Substitutions in a minibinder against a Bacteroidia ATPase

The target is an ATPase from Bacteroidia, possibly a single domain of it.

Target sequence: MSLKEFKTRIKIKADIEDVFAAFTNPFTIELWSGYPAVMPSTPGEEFSLWEDDIVGKLLELEANSTIVQEWYFGEQSQASIATLKFFPQGATVQIDLIHTNIPEEAFEDVTEGWTRYYLGAIKEFLEVE

Starting binder: MSALEISPDDDDEIILMMIRAYLRMLDRLEANGADPEEIEELKAKLRELYREYREARAARRRR

Backbone model:
């Protein structure tokens, strides 16, 4: 059955170092997500978010610039790849997400999760209301 | 006096600035091999500070 792709862009009014740490620092992730996190800084090591609801492997980490992850959806012939790119623009940071090879049956949950509980939660954590 | 007390009257900008400053301090302490008890104390303060902030924010949104 088909694999789907999700692309989105958000902007967060915060310093690049604070924005990037919200994706990479395990304790910072615990604060905004409400759950303990395993998020390594070494490519090849595995991550786990929301008590194993999202698990995978870190593929690339470039400080303040790029995060590439493989997300595990069980048996798949093609790896599901989430790529985050960070572009500082003065007082804001633009974040581009491309997530490829998402199983069709998970697509709505993954896209809502990214928008509301991941990217949206980080934006709420970092921005003044 | 505790820097971690949050009231409905506190400025959101100040509170989030405090959270970010404490997170940077935590990073420095961990990088420098600080006492684990000091690290855990700072983490406990941060958990409480962000929880209280979210609760106050949620209370305002229900209005």
């Amino acid at each position: 059955m088909s694999l789907k792709e999700f692309k989105t862009r958000i902007k967060i009014k915060a310093d690049i170092e604070d924005v990037f740490a919200a994706f990479t620092n395990p304790f910072t992730i615990e604060l905004w997500s409400g759950y303990p996190a395993v998020m390594p800084s070494t490519p090849g090591e595995e991550f786990s978010l929301w008590e194993d609801d999202i698990v995978g492997k870190l593929l690339e980490l470039e400080a303040n610039s790029t995060i590439v992850q493989e997300w595990y959806f069980g048996e798949q012939s093609q790896a599901s790849i989430a790529t985050l790119k960070f572009f500082p623009q003065g007082a804001t940071v633009q974040i581009d997400l491309i997530h490829t090879n998402i199983p069709e049956e998970a697509f709505e949950d993954v896209t809502e999760g990214w928008t509301r509980y991941y990217l949206g939660a980080i934006k709420e954590f970092l921005e003044v209301e | 006096m505790s820097a971690l007390e949050i009231s409905p009257d506190d400025d959101d900008e100040i509170i989030l600035m405090m959270i970010r400053a404490y997170l940077r301090m935590l990073d420095r302490l961990e990088a420098n091999g600080a006492d684990p008890e000091e690290i855990e104390e700072l983490k406990a303060k941060l958990r409480e500070l962000y929880r209280e902030y979210r609760e106050a924010r949620a209370a305002r949104r229900r209005r």

All structures and binding outcomes here are computational predictions, and none has been measured by experiment.

The template is the best design so far, initially the starting binder. The first design makes E13F and Y50S, where Glu13 touches target Val128 and Tyr50 lies against target Leu31 and Phe125. The model suggests that this leaves affinity far lower. Phe13 still meets Val128. Ser50 touches Leu31 and hydrogen-bonds to its backbone but loses Phe125, so the missing ring may contribute.

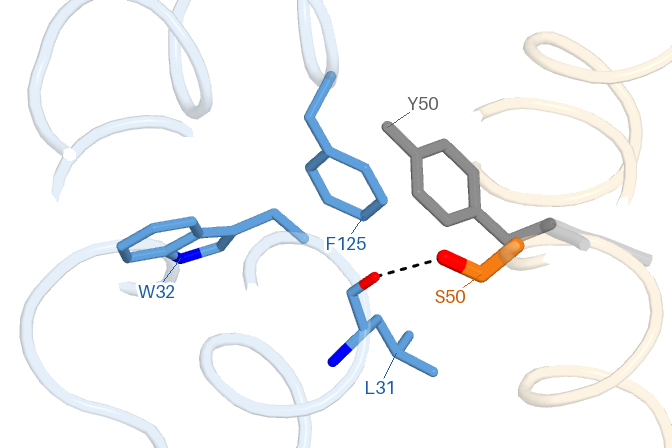
Y50S beside target Leu31, Trp32 and Phe125, with the old side chain gray, the new one orange and target residues blue. Each close-up shows one of several predicted models, with close polar atoms joined by dashes; the description keeps to bonds found in a majority of the models.

The next design combines L26F, at a leucine touching target Phe27, with Y50L. Once these are introduced, the predicted binding is much weaker. The model cannot place the binder reliably, so contacts offer no explanation. Both positions stay hydrophobic, hinting that shape also matters.

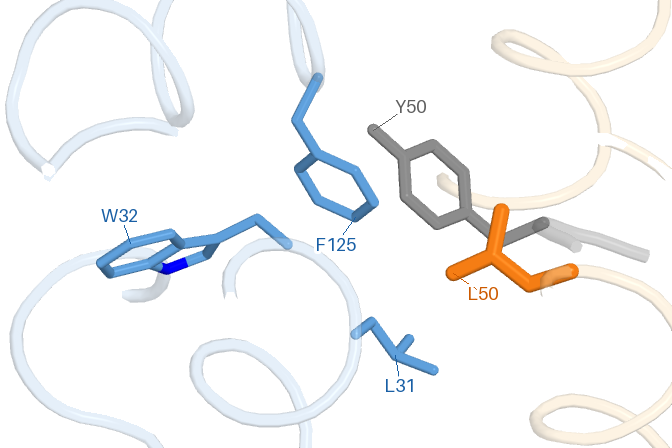
Y50L beside target Leu31, Trp32 and Phe125.

Now come L16P, R47E and Y53A. Leu16 touches target Val128, Arg47 rests on target Phe27 and pairs with target Glu30, and Tyr53 has no regular partner. After these substitutions, the binder is expected to hold far more loosely than the template. Its position is uncertain. Proline could disrupt the first helix, and Glu47 could repel the target's glutamate.

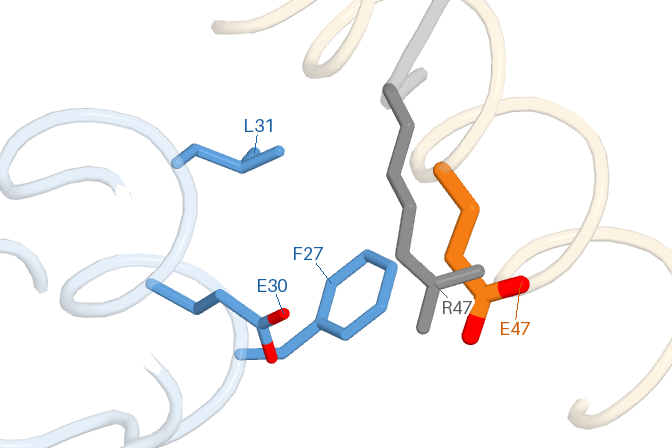
R47E beside target Phe27, Glu30 and Leu31.

L23E replaces a leucine nestled among target Phe27, Leu31 and Phe125, while R57L removes an arginine salt-bridged to target Glu124 and Glu129. With both, the modeled complex seems much more loosely bound. No dependable arrangement emerges. Burying a carboxylate and giving up charge pairs are both plausible costs.

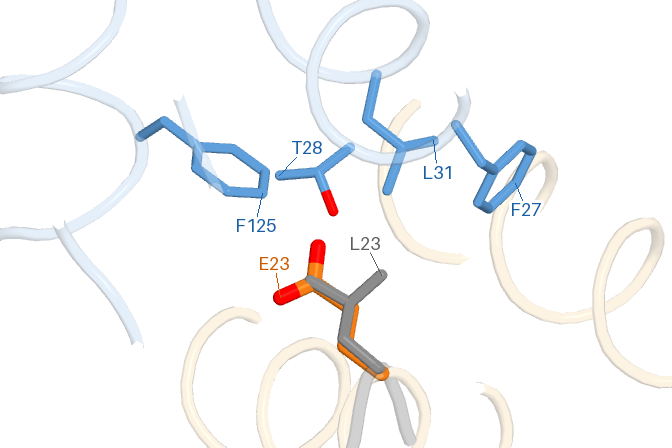
L23E overlaid on the template's pose, near target Phe27, Thr28, Leu31 and Phe125.

R20Q and L23Y alter that same leucine and Arg20, which pairs with target Asp18 and hydrogen-bonds to the backbone of target Leu126. The computed outcome is a strongly destabilized complex. The binder finds no convincing position. Glutamine lacks the charge for a salt bridge, and tyrosine may be too bulky at 23.

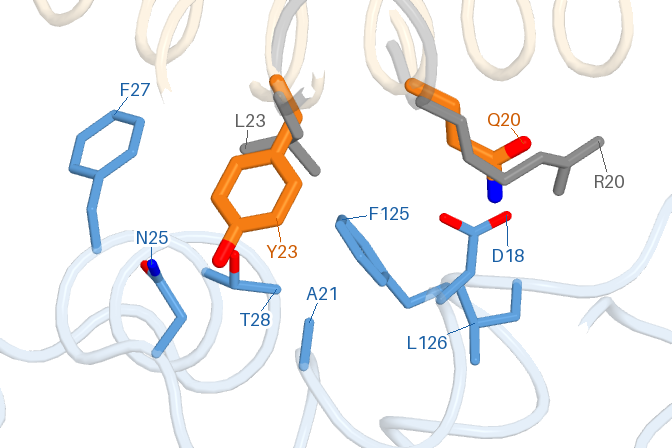
R20Q and L23Y overlaid on the template's pose, near target Asp18, Phe27, Phe125 and Leu126.

Another design joins D12E, R20H and Y50F. Asp12 sits near the like-charged target Glu129, Arg20 reaches target Asp18 and Leu126, and Tyr50 covers target Leu31 and Phe125. The model suggests lower affinity. Glu12 has no lasting contact, His20 trades Asp18 for a hydrogen bond to the Phe125 backbone, and Phe50 adds target Trp32. Binder Arg57 loses a hydrogen bond and Arg61 a salt bridge, which may outweigh the added packing.

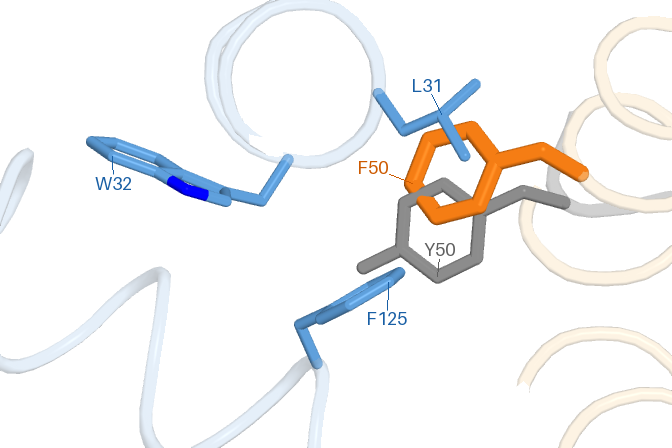
Y50F beside target Leu31, Trp32 and Phe125.

L16M changes the leucine on target Val128, and R61V removes an arginine paired with target Glu124 and Glu129. Once both are in place, the binder is predicted to be far weaker. Its placement is unresolved, though valine's inability to form those salt bridges is a possible cause.

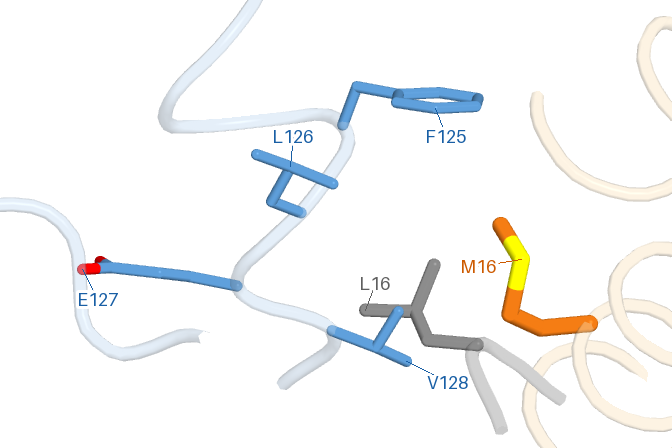
L16M beside target Phe125, Leu126, Glu127 and Val128.

In R24H with L46F, the old arginine pairs with target Asp18 and the old leucine touches target Phe27. Afterward, the modeled hold is much looser than the template's. His24 offers Asp18 only a hydrogen bond. Phe46 additionally reaches target Leu31, while binder Ile19 leaves target Phe125. Lost charge or extra bulk could be responsible.

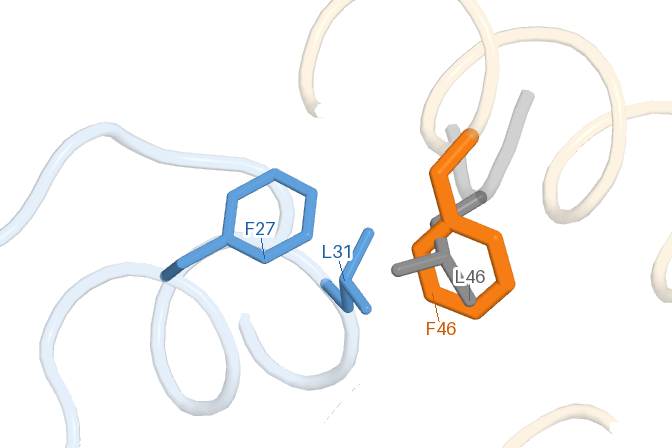
L46F beside target Phe27 and Leu31.

Next are E13Q, L16Q and D27I. Glu13 and Leu16 both touch target Val128, and Asp27 hydrogen-bonds to target Asn25. With these, the predicted complex seems more tightly bound, and the design becomes the template. Both glutamines keep Val128 and add hydrogen bonds to the target backbone, Gln13 at Glu129 and Gln16 at Phe125, Leu126 and Glu127. Ile27 rests against Asn25, binder Glu30 hydrogen-bonds to it, and binder Arg60 pairs with Glu129. Amides plausibly suit the exposed backbone at the target's acidic tail, although no substitution is tested alone.

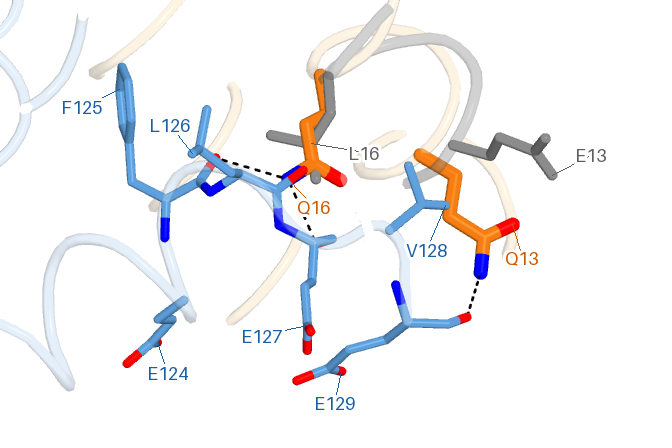
L16Q and E13Q beside target residues Glu124 through Glu129.

L23F and E30R then change the leucine among target Phe27, Leu31 and Phe125 and the binder glutamate bonded to target Asn25. The predicted outcome is severe destabilization. The model settles on no clear pose. As with tyrosine, a ring at 23 may not fit, but Arg30 could also be at fault.

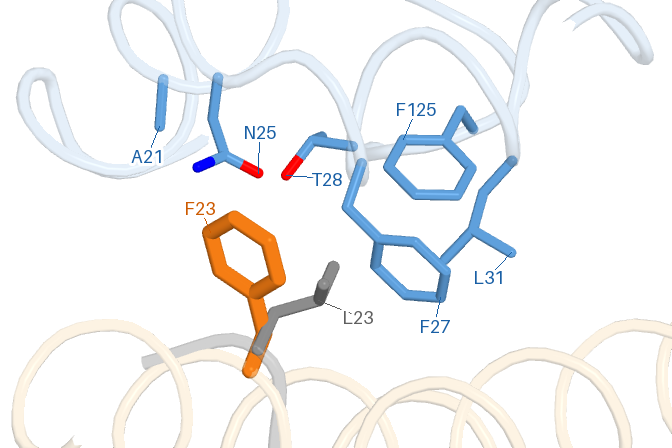
L23F overlaid on the template's pose, near target Phe27, Leu31 and Phe125.

Consider R24K, I27V and R61P. Arg24 now pairs with target Asp15 and Asp18, Ile27 touches target Asn25, and Arg61 pairs with target Glu124 and Glu129. The model suggests a large fall in affinity. Lys24 preserves the salt bridges, but Val27 only grazes Asn25, Pro61 is disengaged, and binder Arg60 loses Glu129. Proline may unsettle the end of the second helix.

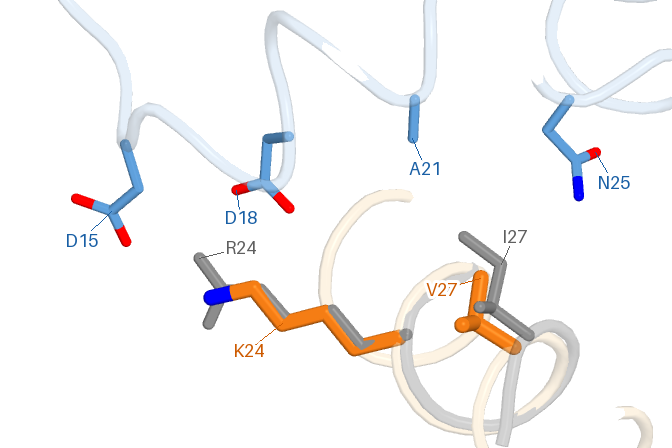
R24K and I27V beside target Asp15, Asp18, Ala21 and Asn25.

R20A, Y50D and R61V follow. Arg20 here only brushes target Asp18 and Leu126, Tyr50 covers target Leu31 and Phe125, and Arg61 pairs with target Glu124 and Glu129. Once these are introduced, predicted binding is weaker. Ala20 and Val61 lack lasting contacts, and Asp50 keeps only Leu31. Binder Ile19 gains Phe125, while Leu46 and Arg54 gain Leu31, perhaps softening the loss.

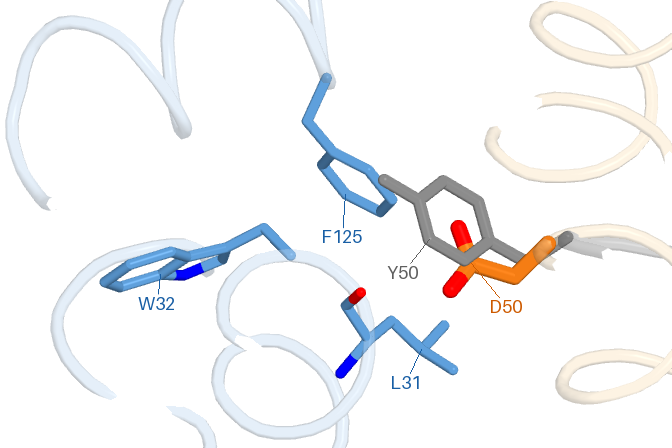
Y50D beside target Leu31, Trp32 and Phe125.

Y50K and R57K put lysines in place of that tyrosine and an arginine paired with target Glu124. After them, the binder is expected to hold far more loosely than the template. It cannot be positioned with confidence. Lys57 conserves charge, so a charged residue against the hydrophobic patch is the more obvious suspect, though aspartate at 50 accompanied a smaller loss.

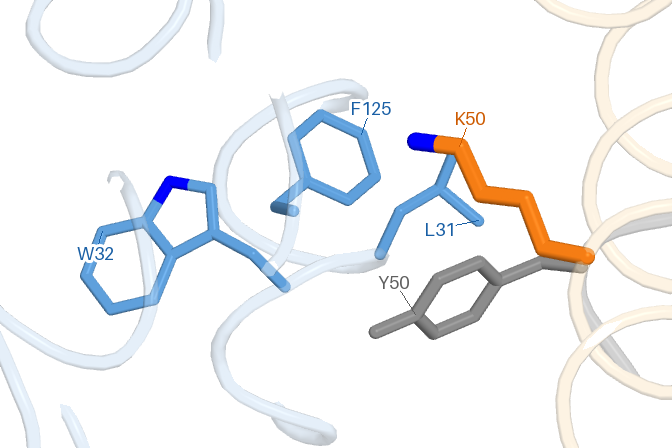
Y50K overlaid on the template's pose, near target Leu31, Trp32 and Phe125.

Take Q13R, M17R and L46V. Gln13 contacts target Val128 and the Glu129 backbone, Met17 has no regular partner, and Leu46 touches target Phe27. With these, the modeled complex seems more tightly bound, giving a new template. Arg13 and Val46 retain the old contacts, Arg17 makes no consistent one, and binder Glu30 loses its bond to target Asn25. Contacts do not explain the gain; added positive charge near the acidic tail might.

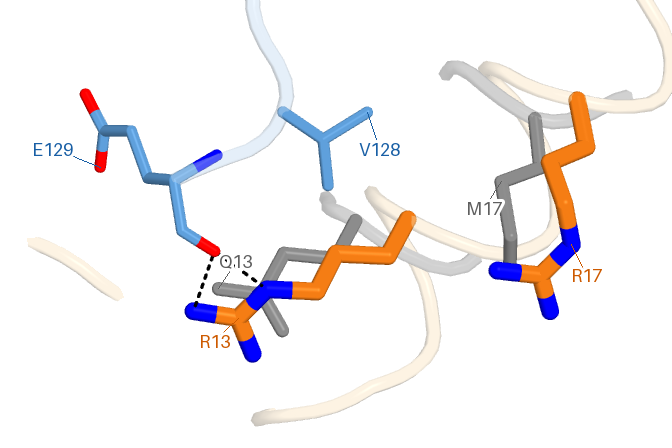
Q13R and M17R beside target Val128 and Glu129.

A3I changes a loop residue with no persistent target contact, and R20H replaces an arginine now bonded to the backbone of target Leu126. The computed outcome is a more stable complex, and both substitutions are carried forward. Ile3 remains uninvolved. His20 lies against target Phe125 and Leu126 and hydrogen-bonds to the Phe125 backbone, while binder Arg17 gains target Val128. The ring's fit may help, but R20H also appeared in a design predicted to be weaker, so context probably matters.

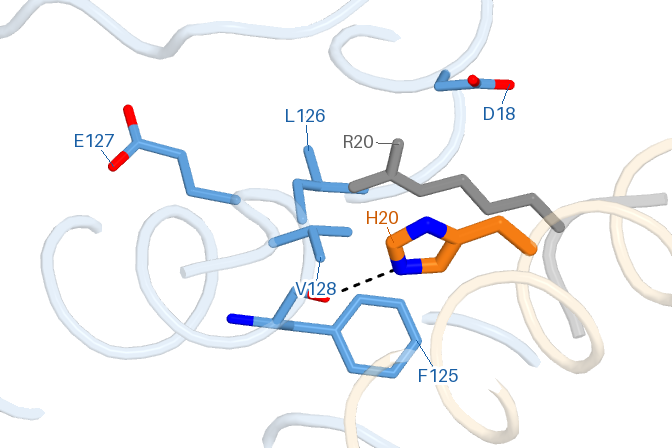
R20H beside target Asp18, Phe125, Leu126, Glu127 and Val128.

Next, E30R, R57L and R61N replace a binder glutamate skimming target Asn25 and the arginines paired with target Glu124 and, for Arg61, Glu129. The model suggests far lower affinity. No trustworthy pose results, plausibly because the second helix loses much of its attraction to those glutamates.

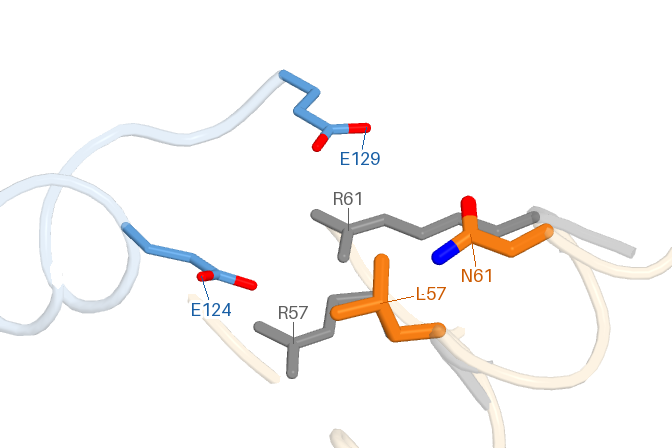
R61N and R57L overlaid on the template's pose, near target Glu124 and Glu129.

R13H, E30P and R61K alter the same Glu30 and Arg61, plus the arginine contacting target Val128 and the Glu129 backbone. Once they are introduced, the binder is predicted to be much weaker. His13 keeps those contacts, Pro30 has none, and Lys61 pairs only with Glu129. Binder Arg17, His20 and Ile27 each lose packing, suggesting that proline may distort the first helix.

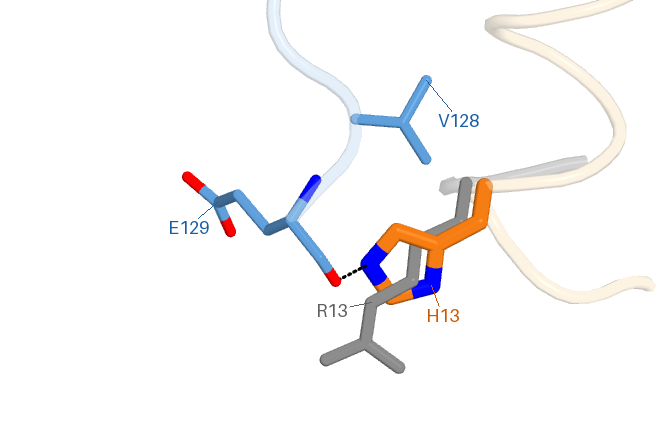
R13H beside target Val128 and Glu129.

R24Q, R47L and R61N remove arginines paired with target Asp18, Glu30, and Glu124 and Glu129, respectively. Afterward, the predicted hold is far looser than the template's. Gln24 and Asn61 disengage, while Leu47 touches target Phe27, Glu30 and Leu31. Binder Arg54 gains a salt bridge to Glu124, but Arg60 loses its own to Glu129. Extra hydrophobic contact apparently cannot replace the lost charge pairs.

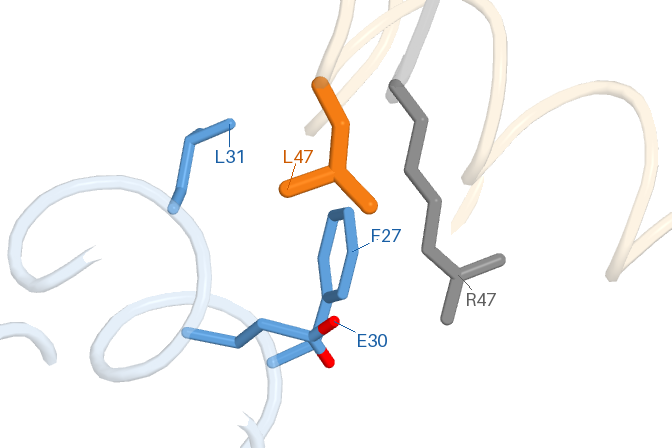
R47L beside target Phe27, Glu30 and Leu31.

The best design overall carries A3I, E13R, L16Q, M17R, R20H, D27I and L46V. It is predicted to bind far better than the start, with a confidently modeled interface.

Final binder: MSILEISPDDDDRIIQRMIHAYLRMLIRLEANGADPEEIEELKAKVRELYREYREARAARRRR

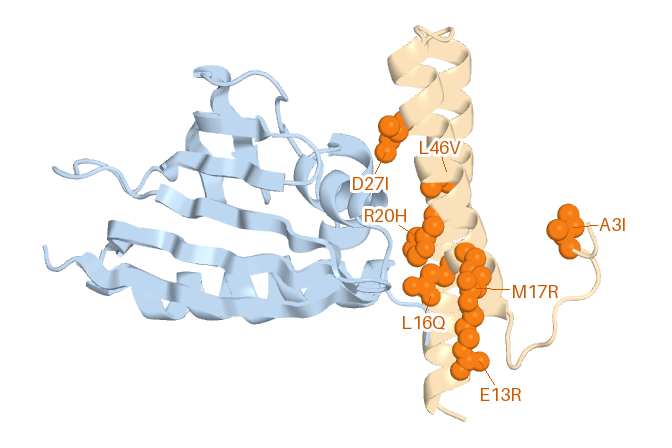
The final complex, with the target pale blue, the binder pale orange and side chains that differ from the start as orange spheres.

The predictions favor hydrophobic cover for target Phe27, Leu31 and Phe125: leucine at binder position 23, tyrosine at 50, and modest aliphatic side chains at 26 and 46, with Ile27 against target Asn25. Along the target's tail, they favor side chains that combine packing with hydrogen bonds to the backbone, namely Arg13, Gln16 and His20, with Arg17 resting on Val128. Around these, they favor positive charge, with binder Arg24 facing Asp18, Arg47 facing Glu30, and Arg57, Arg60 and Arg61 facing Glu124 and Glu129.

They argue against helical prolines, rings at 23, 26 or 46, charge at 23 or 50, and removing the arginines at 24, 47, 57 and 61. Because every design changes several residues, each of these preferences remains an inference.